The surface this binder covers is part helix and part strand. Its helical stretch offers aromatic rings and a proline, flanked by charged side chains, while the neighbouring strands add small nonpolar residues and more charges. It belongs to an antibiotic biosynthesis monooxygenase from Flavobacteriia.

The target sequence: MTTKVITRLVHLQITIDRCADFEAFVGPRMGRIAAQPGCLGVRLLHGQPGHYFTVSEWVEEKDLEAYRDSSLFAEIWPTVKPWFAAKAEAWTTTQIPF

The starting design, a helical minibinder of 63 residues: SNLADTYFEMYFGGEEEEDGETLLEKAIDALEEARDMFESGEMTRKGYRKFVRMVYRYLRENQ

Backbone model:
């Protein structure tokens, strides 16, 4: 069976008054995301005020799906979603070789 | 899906002293949110299907 490594890109806009809460909650949990089966790495990035990005890589799409079904995701997502200033945006991508 | 279980508890885990109209309105809101999460890639298809079954079962048992 041939599988493709995937990159998951997420963009979150967090209300300004909750950015400290967001970072304090999500930051310490990043290591647990990185430890998920099939996770090859994850980064939490901050851009303009209130704009955050996660970039994660997975051995295959089934691993990302398992993470989204996991108790860890269920701990994180419902906690941070009330702090969104706009709908979350996410993209599941594969690398174009060159 | 753990996300489906969590959102079900958030919507329906409180007191059961709701009238039928209020319960139906809550169910509609919950189903719309779950659909939105599925379409945006937040909830998996498996999670979404589980959530929908849980809501309809709850409506049947609490009408």
């Amino acid at each position: 069976m041939t599988t493709k490594v995937i990159t998951r890109l997420v963009h979150l806009q967090i209300t300004i008054d909750r950015c400290a809460d967001f970072e304090a909650f999500v930051g310490p949990r990043m290591g647990r995301i990185a430890a998920q089966p099939g996770c090859l790495g994850v980064r939490l990035l901050h851009g303009q005020p209130g704009h955050y990005f996660t970039v994660s890589e997975w051995v295959e799409e089934k691993d990302l799906e398992a993470y989204r079904d996991s108790s860890l995701f269920a701990e994180i997502w419902p906690t941070v979603k009330p702090w969104f200033a706009a709908k979350a945006e996410a993209w599941t991508t594969t690398q174009i070789p060159f | 899906s753990n996300l489906a279980d969590t959102y079900f508890e958030m919507y329906f885990g409180g007191e059961e002293e709701e009238d039928g109209e209020t319960l139906l309105e809550k169910a509609i809101d919950a189903l719309e949110e779950a659909r939105d999460m599925f379409e945006s890639g937040e909830m998996t298809r498996k999670g979404y299907r589980k959530f929908v079954r849980m809501v309809y079962r709850y409506l049947r048992e609490n009408q």

Nothing here is measured; every structure and every outcome is a computed prediction. All replacements are made in the binder, and the contact partners named for them are on the target.

## Trial 1: N2H, M10Y, T44N

The binder's N2 hydrogen bonds to the backbone of target D69, M10 rests on P78, and T44 lies against E65, R68 and D69, hydrogen bonding to the last. How does replacing all three change binding?

It erodes predicted binding sharply, leaving no reliable bound arrangement. Disturbing two links to D69 at once may contribute.

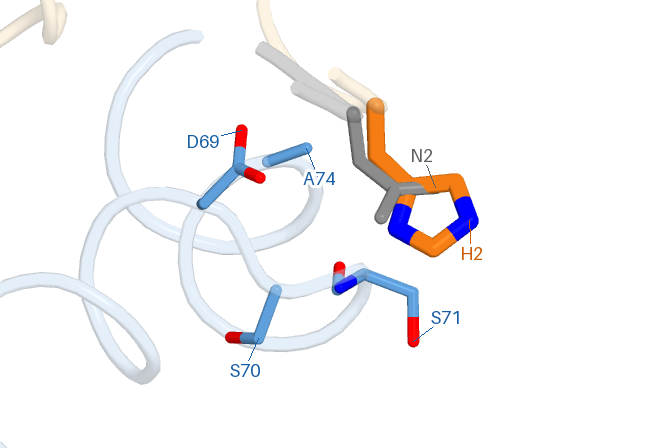
N2H beside target D69, S70, S71 and A74, with the old side chain gray, the new one orange and target residues blue. Only one of the repeated predictions is pictured each time, with dashes for its possible hydrogen bonds; the text counts only contacts that most of the models share.

## Trial 2: N2T, L3Y, G41M

Next to N2 and its link to target D69, the binder's L3 nestles against F73, A74 and P78. In a loop, G41 hydrogen bonds through its backbone to target R8 and R68. Would skipping these replacements mean missing a better binder?

No, predicted binding falls steeply, and the binder's placement becomes uncertain. Positions 3 and 41 may both lack room for a larger residue.

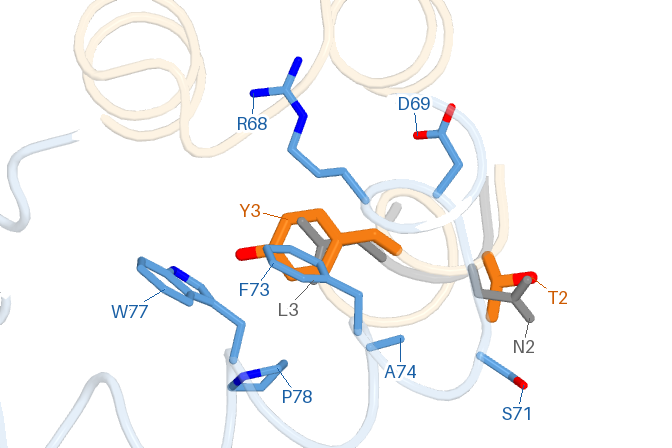
L3Y and N2T near target D69, F73, A74, W77 and P78.

## Trial 3: M43Q, T44Q

In the same binder loop, M43 grazes target R68 and T44 holds on to E65, R68 and D69. What should we expect from two glutamines?

Probably much weaker binding, with no convincing fit to the target. Glutamine can hydrogen bond, but may be too long to stand in for threonine.

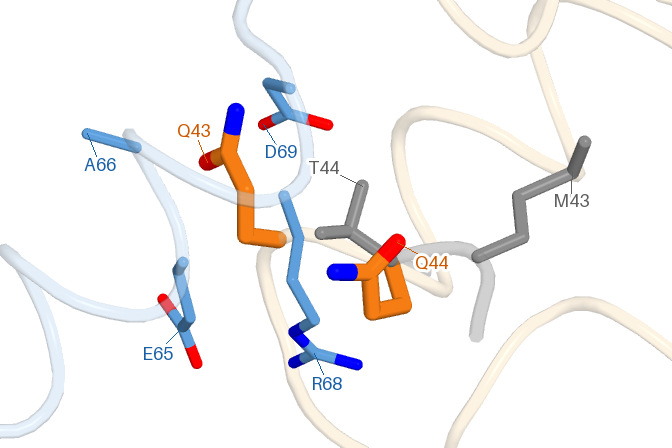
T44Q and M43Q laid onto the earlier design's pose, by target E65, A66, R68 and D69.

## Trial 4: S1P, T6A, E42F

Still in the starting design, S1 hydrogen bonds to target D69 and T6 leans on P78. The loop residue E42 hydrogen bonds to target W77 and forms a salt bridge with K81. What does trading these polar residues for nonpolar ones do?

It boosts predicted binding greatly, and all three replacements carry forward in the best design so far. F42 spreads across target V10, F73, W77, A88, E89 and A90, while P1 and A6 make only light contact. Elsewhere in the binder, L3 reaches W77, E33 takes over the salt bridge to K81, and N2 trades its hydrogen bonds to D69 for simple packing.

A ring buried between the target's helix and strands could well repay the lost hydrogen bonds, though this trial cannot divide the credit.

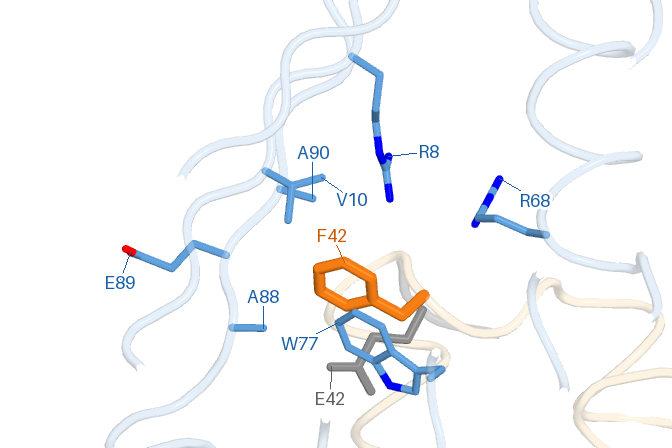
E42F among target V10, W77, A88, E89 and A90.

## Trial 5: L3Q, S40R, F42L

The binder's L3 now sits on target F73, W77 and P78, S40 brushes A88 and A90, and F42 spans helix and strands. Would we miss an improvement by passing over this trio?

No, binding is predicted to drop steeply, and no dependable complex emerges. A polar glutamine and a smaller leucine probably cover the nonpolar surface less well.

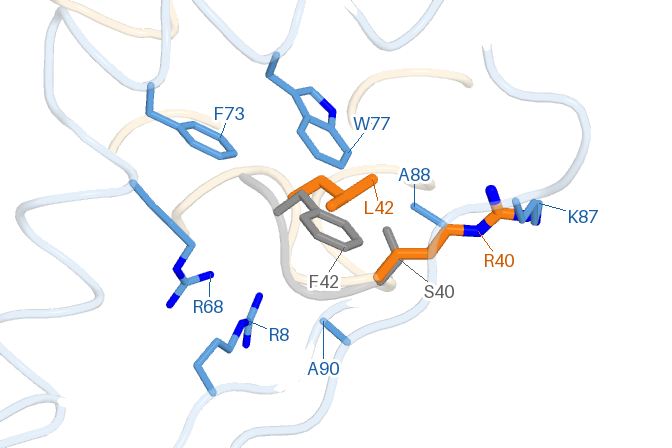
F42L and S40R overlaid on the earlier design's pose, near target F73, W77, K87, A88 and A90.

## Trial 6: L3M, M37H

L3 covers target F73, W77 and P78, and M37, in the binder's second helix, lies along K81. What is the likely outcome of methionine and histidine here?

Predicted binding is greatly diminished, with no clear docking position. Methionine keeps position 3 hydrophobic, so either leucine's branched shape matters or histidine is a poor neighbour for the lysine, or perhaps both.

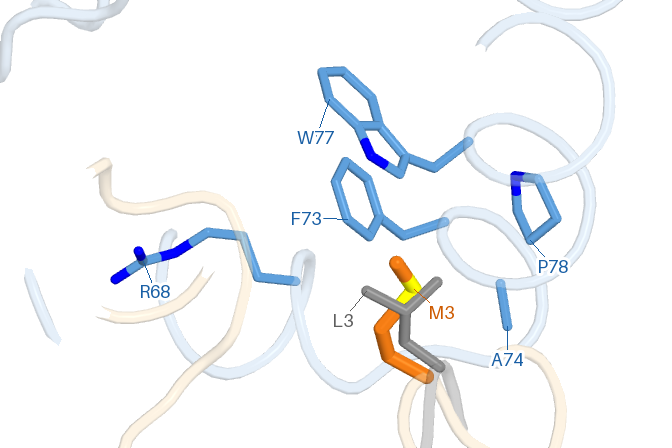
L3M facing target F73, A74, W77 and P78.

## Trial 7: Y7F, M37I

Y7, in the binder's first helix, rests on target P78, and M37 on K81. How does binding respond to removing the tyrosine's hydroxyl and putting a branched residue at 37?

It is predicted to weaken. F7 still meets P78, but I37 only skims W77 and K81. Isoleucine may lack the reach that lets methionine lie against the lysine.

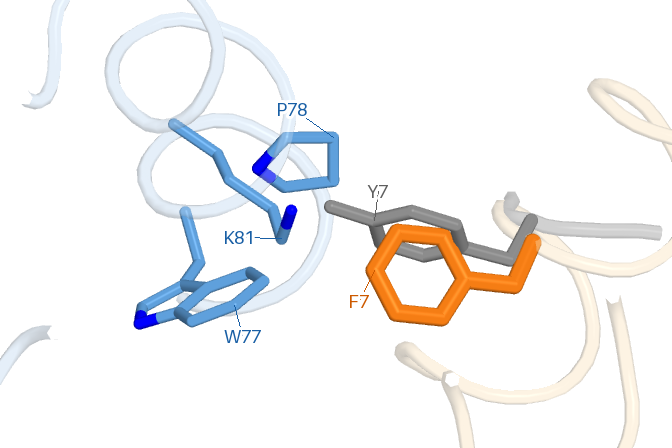
Y7F beside target W77, P78 and K81.

## Trial 8: Y7F, G47A

The same replacement over target P78 now comes with one at G47, a residue of the binder's third helix that just brushes D69. Would dropping this pair cost us a better binder?

No, predicted binding declines heavily. A47 remains at the fringe of D69, and F7 leaves P78 for a faint contact with K81. The binder's M37 shifts from K81 to W77, and F42 loses F73. Such scattered changes suggest that the whole binder sits a little differently.

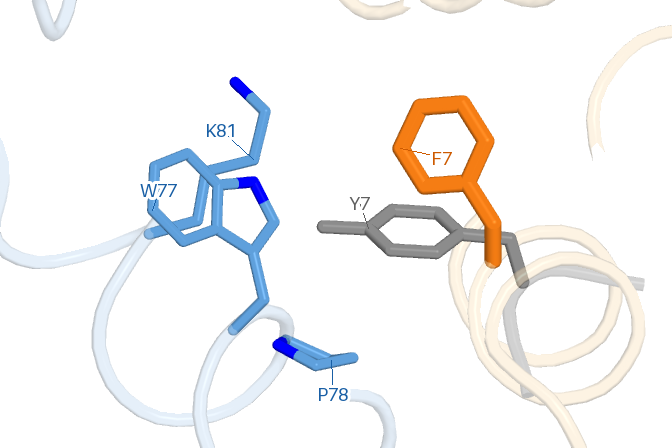
Y7F with target W77, P78 and K81.

## Trial 9: L3E, A6V

On the binder's first helix, L3 contacts target F73, W77 and P78, while A6 hardly reaches A74 and P78. What is expected of glutamate and valine?

Probably far poorer binding, and the binder finds no settled position. Burying a carboxylate against nonpolar rings strips away its water for little return, which is a plausible cause.

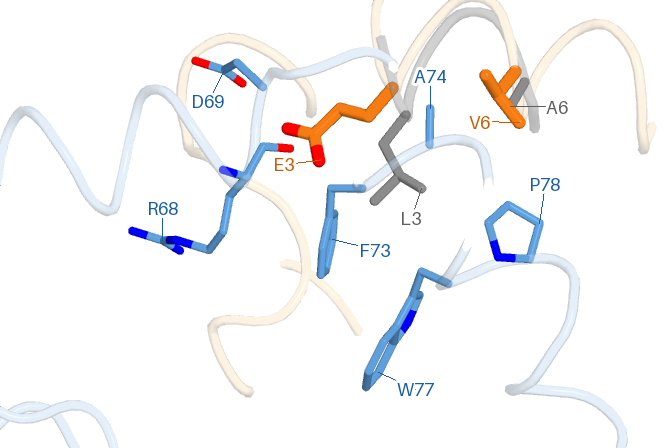
L3E and A6V placed on the earlier design's pose, near target F73, A74, W77 and P78.

## Trial 10: N2T, F42E

The binder's N2 touches target D69, and F42 covers the patch around V10, F73 and W77. How does binding change with threonine at 2 and the original glutamate at 42?

Predicted binding erodes. E42 regains its hydrogen bond to W77 and salt bridge to K81, but the packing on the strands goes, as does the binder's E33 salt bridge. T2 makes little contact. The restored polar links seem a poor exchange for the ring's coverage.

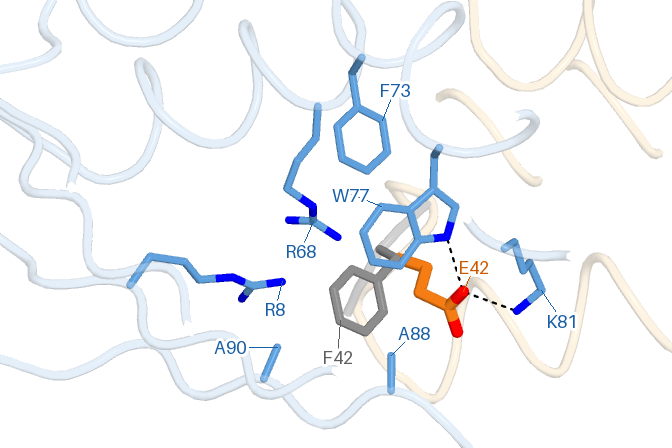
F42E among target F73, W77, K81, A88 and A90.

## Trial 11: P1S, F42S

P1, at the binder's tip, skims target S70, S71 and A74, while F42 reaches from F73 and W77 to the strands. Is a double serine variant worth keeping?

No, it is predicted to bind far less well. S1 and N2 recover their hydrogen bonds to D69, and S42 keeps F73 and W77 but falls short of the strands. Those hydrogen bonds apparently cannot make up for the missing ring.

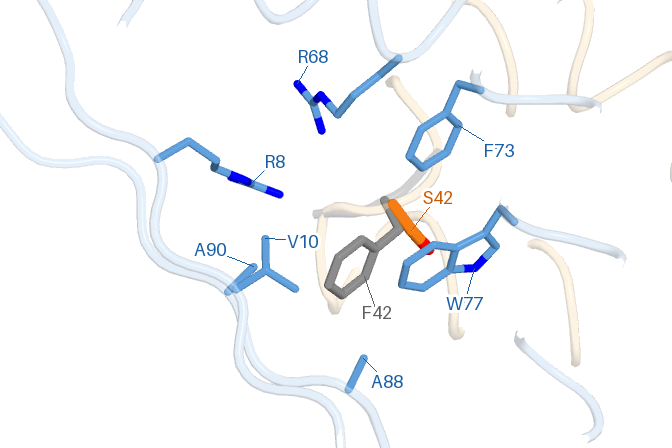
F42S near target V10, F73, W77, A88 and A90.

## Trial 12: L3R, M10V, M43L

The binder's L3 and M10 share target P78, with L3 also on F73 and W77, and M43 lightly touches R68. What outcome should these three replacements bring?

Probably a large loss of binding, as the prediction offers no trustworthy complex. Arginine puts a long, charged side chain on a nonpolar site, though its companions may add to the damage.

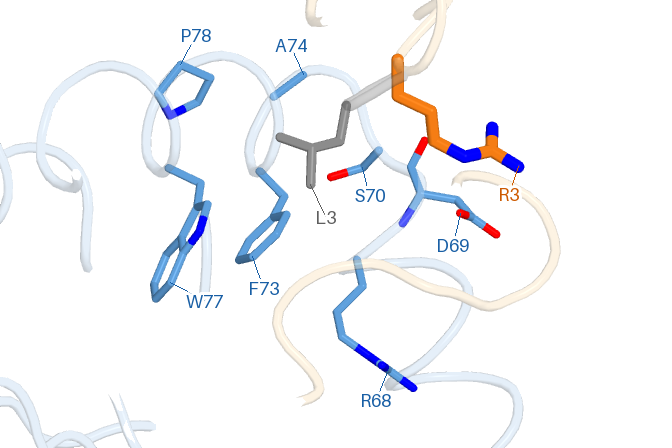
L3R superimposed on the earlier design's pose, by target D69, F73, W77 and P78.

## Trial 13: L3E, E33D, K46E

L3 lies on the target's aromatic patch, E33 pairs with target K81, and the binder's K46 grazes D69. What do these acidic replacements do to binding?

They are predicted to erode it severely, leaving the bound position unresolved. Beyond the charge at 3, aspartate may be too short for K81, and E46 may repel D69.

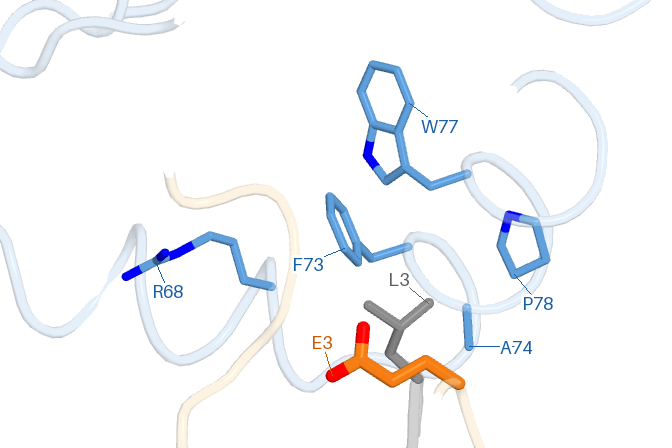
L3E against target F73, A74, W77 and P78.

## Trial 14: N2S, M10I

The binder's N2 rests against target D69, and M10 against P78. Would leaving out this pair mean missing a better binder?

Yes, keep it: predicted binding improves, and both replacements join the best design so far. S2 only brushes D69 and A74, and I10 scarcely meets P78. These lighter contacts do not explain the gain.

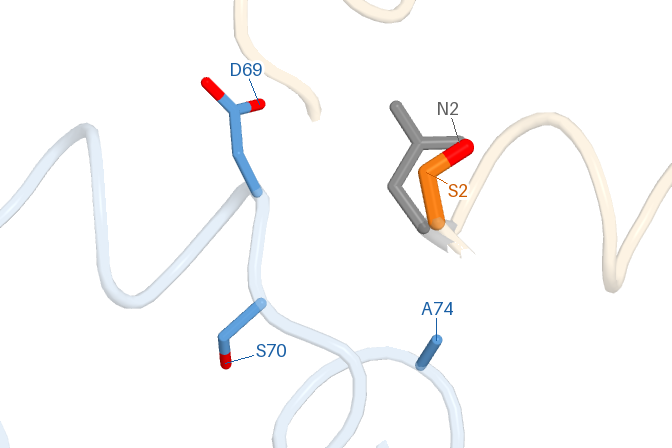
N2S near target D69, S70 and A74.

## Trial 15: Y7W, F42E

In the updated binder, Y7 still lies on target P78, and F42 still bridges helix and strands. What can we expect from a larger ring at 7 and glutamate at 42?

Probably greatly diminished binding. W7 contacts P78 and K81. E42 hydrogen bonds to W77, touches A88 and pairs with K81, while the binder's E33 loses that pairing. Extra aromatic surface at 7 does not appear to substitute for a ring at 42.

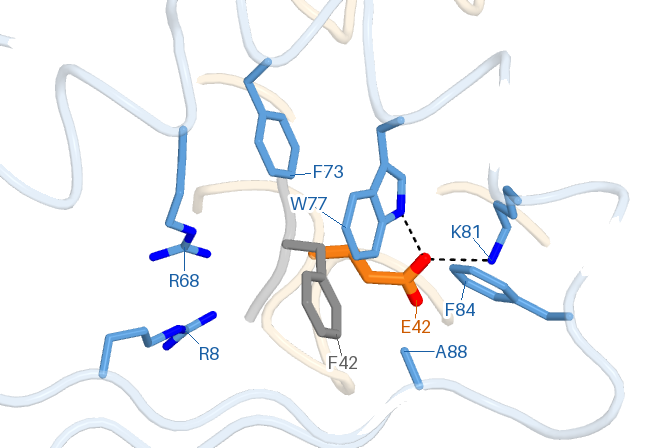
F42E beside target F73, W77, K81, F84 and A88.

## Trial 16: A6H, Y7R

The binder's A6 sits at the edge of target A74 and P78, and Y7 lies directly on P78. How do histidine and arginine affect binding?

They cut predicted binding sharply, and no credible docking remains. Proline rings pack well against aromatic faces, so losing the tyrosine may hurt, and histidine may crowd the spot next door.

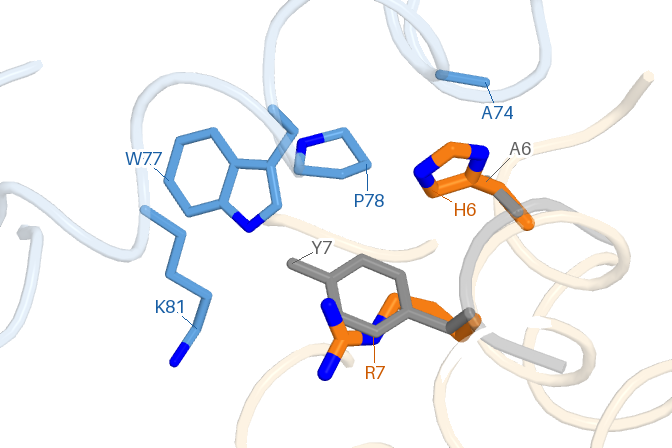
Y7R and A6H facing target A74, W77, P78 and K81.

## Trial 17: A6I, Y7Q, E33N

The same two binder residues near target P78 now change along with E33, the salt bridge partner of K81. Would discarding this variant lose us anything?

No, predicted binding is far lower. I6 settles on A74 and P78, but Q7 hardly reaches P78, N33 offers K81 only a hydrogen bond, and the binder's M37 comes off K81. The added packing at 6 seems unable to offset a looser hold on the proline and lysine.

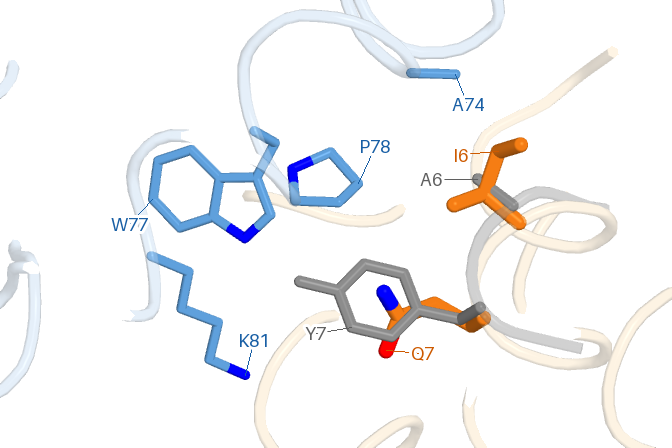
A6I and Y7Q alongside target A74, W77, P78 and K81.

## Trial 18: Y7F, G41R

The binder's Y7 contacts target P78, and the backbone of G41 hydrogen bonds to R8 and R68. What is the expected result of phenylalanine and arginine?

Probably much weaker binding. R41 keeps both backbone links, and F7 meets W77, P78 and K81, so the contacts do not account for the loss. The loop may need a backbone shape that glycine adopts most easily, and a positive charge near the target's arginines could add to the cost.

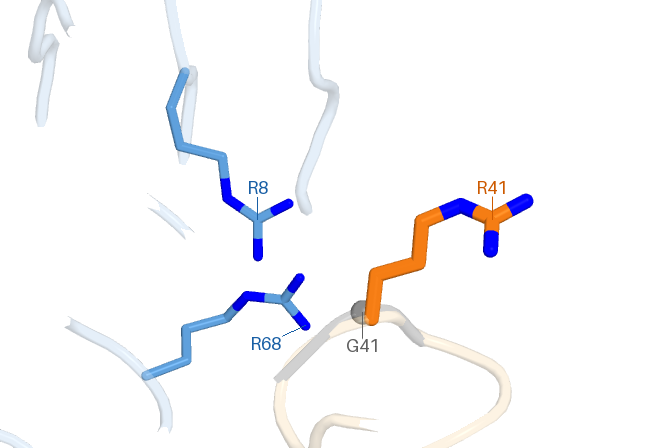
G41R next to target R8 and R68.

## Trial 19: I10V, G41L

The binder's I10 just reaches target P78, while G41 holds R8 and R68 through its backbone. How do valine and leucine change binding?

They erode it badly in the prediction, with no well-defined complex. Leucine is uncharged, which fits the idea that position 41 resists bulk in general, although valine at 10 may share the blame.

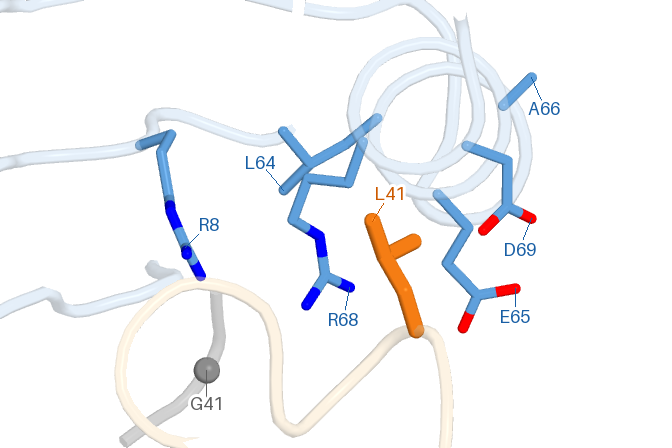
G41L set onto the earlier design's pose, near target R8, E65, R68 and D69.

## What this target wants

The best design overall comes from trial 14. It carries S1P, N2S, T6A, M10I and E42F, has a confidently modelled interface, and is predicted to bind far better than the start.

Its sequence: PSLADAYFEIYFGGEEEEDGETLLEKAIDALEEARDMFESGFMTRKGYRKFVRMVYRYLRENQ

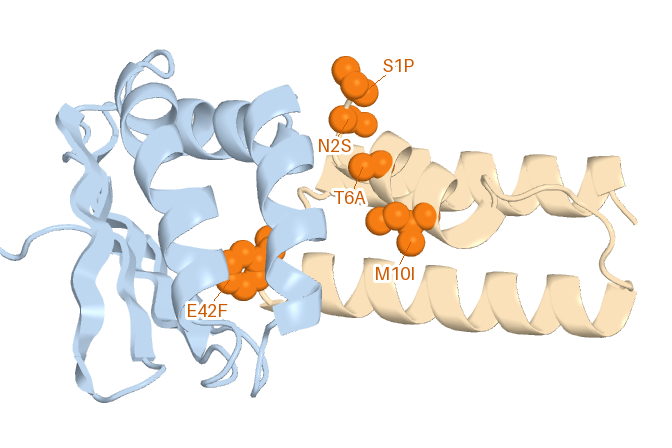
The whole final complex, with the target pale blue, the binder pale orange and the side chains that differ from the start as orange spheres.

Every trial changes several residues, so preferences at single positions are inferences. The predictions favor hydrophobic cover around target F73, W77 and P78. That means phenylalanine at binder position 42, reaching across to target V10 and A88 through A90, leucine at 3 on the helical side, and tyrosine at 7 over the proline.

Around this core, they favor holding target K81 with a glutamate at binder position 33 and a long, flexible methionine at 37. In the binder's loop, glycine at 41 presents its backbone to target R8 and R68, and a compact threonine at 44 hydrogen bonds to D69 while resting on E65 and R68. Light contact appears sufficient at binder positions 1, 2, 6 and 10.

The predictions argue against charged or polar residues at binder positions 3 and 42, bulky ones at 6 and 41, and shorter ones at 33 and 37. Even conservative replacements at 3 and 7 appear only in variants that fare worse. Where designs trade polar links to target D69 or W77 against broad nonpolar coverage, the predictions favor the coverage.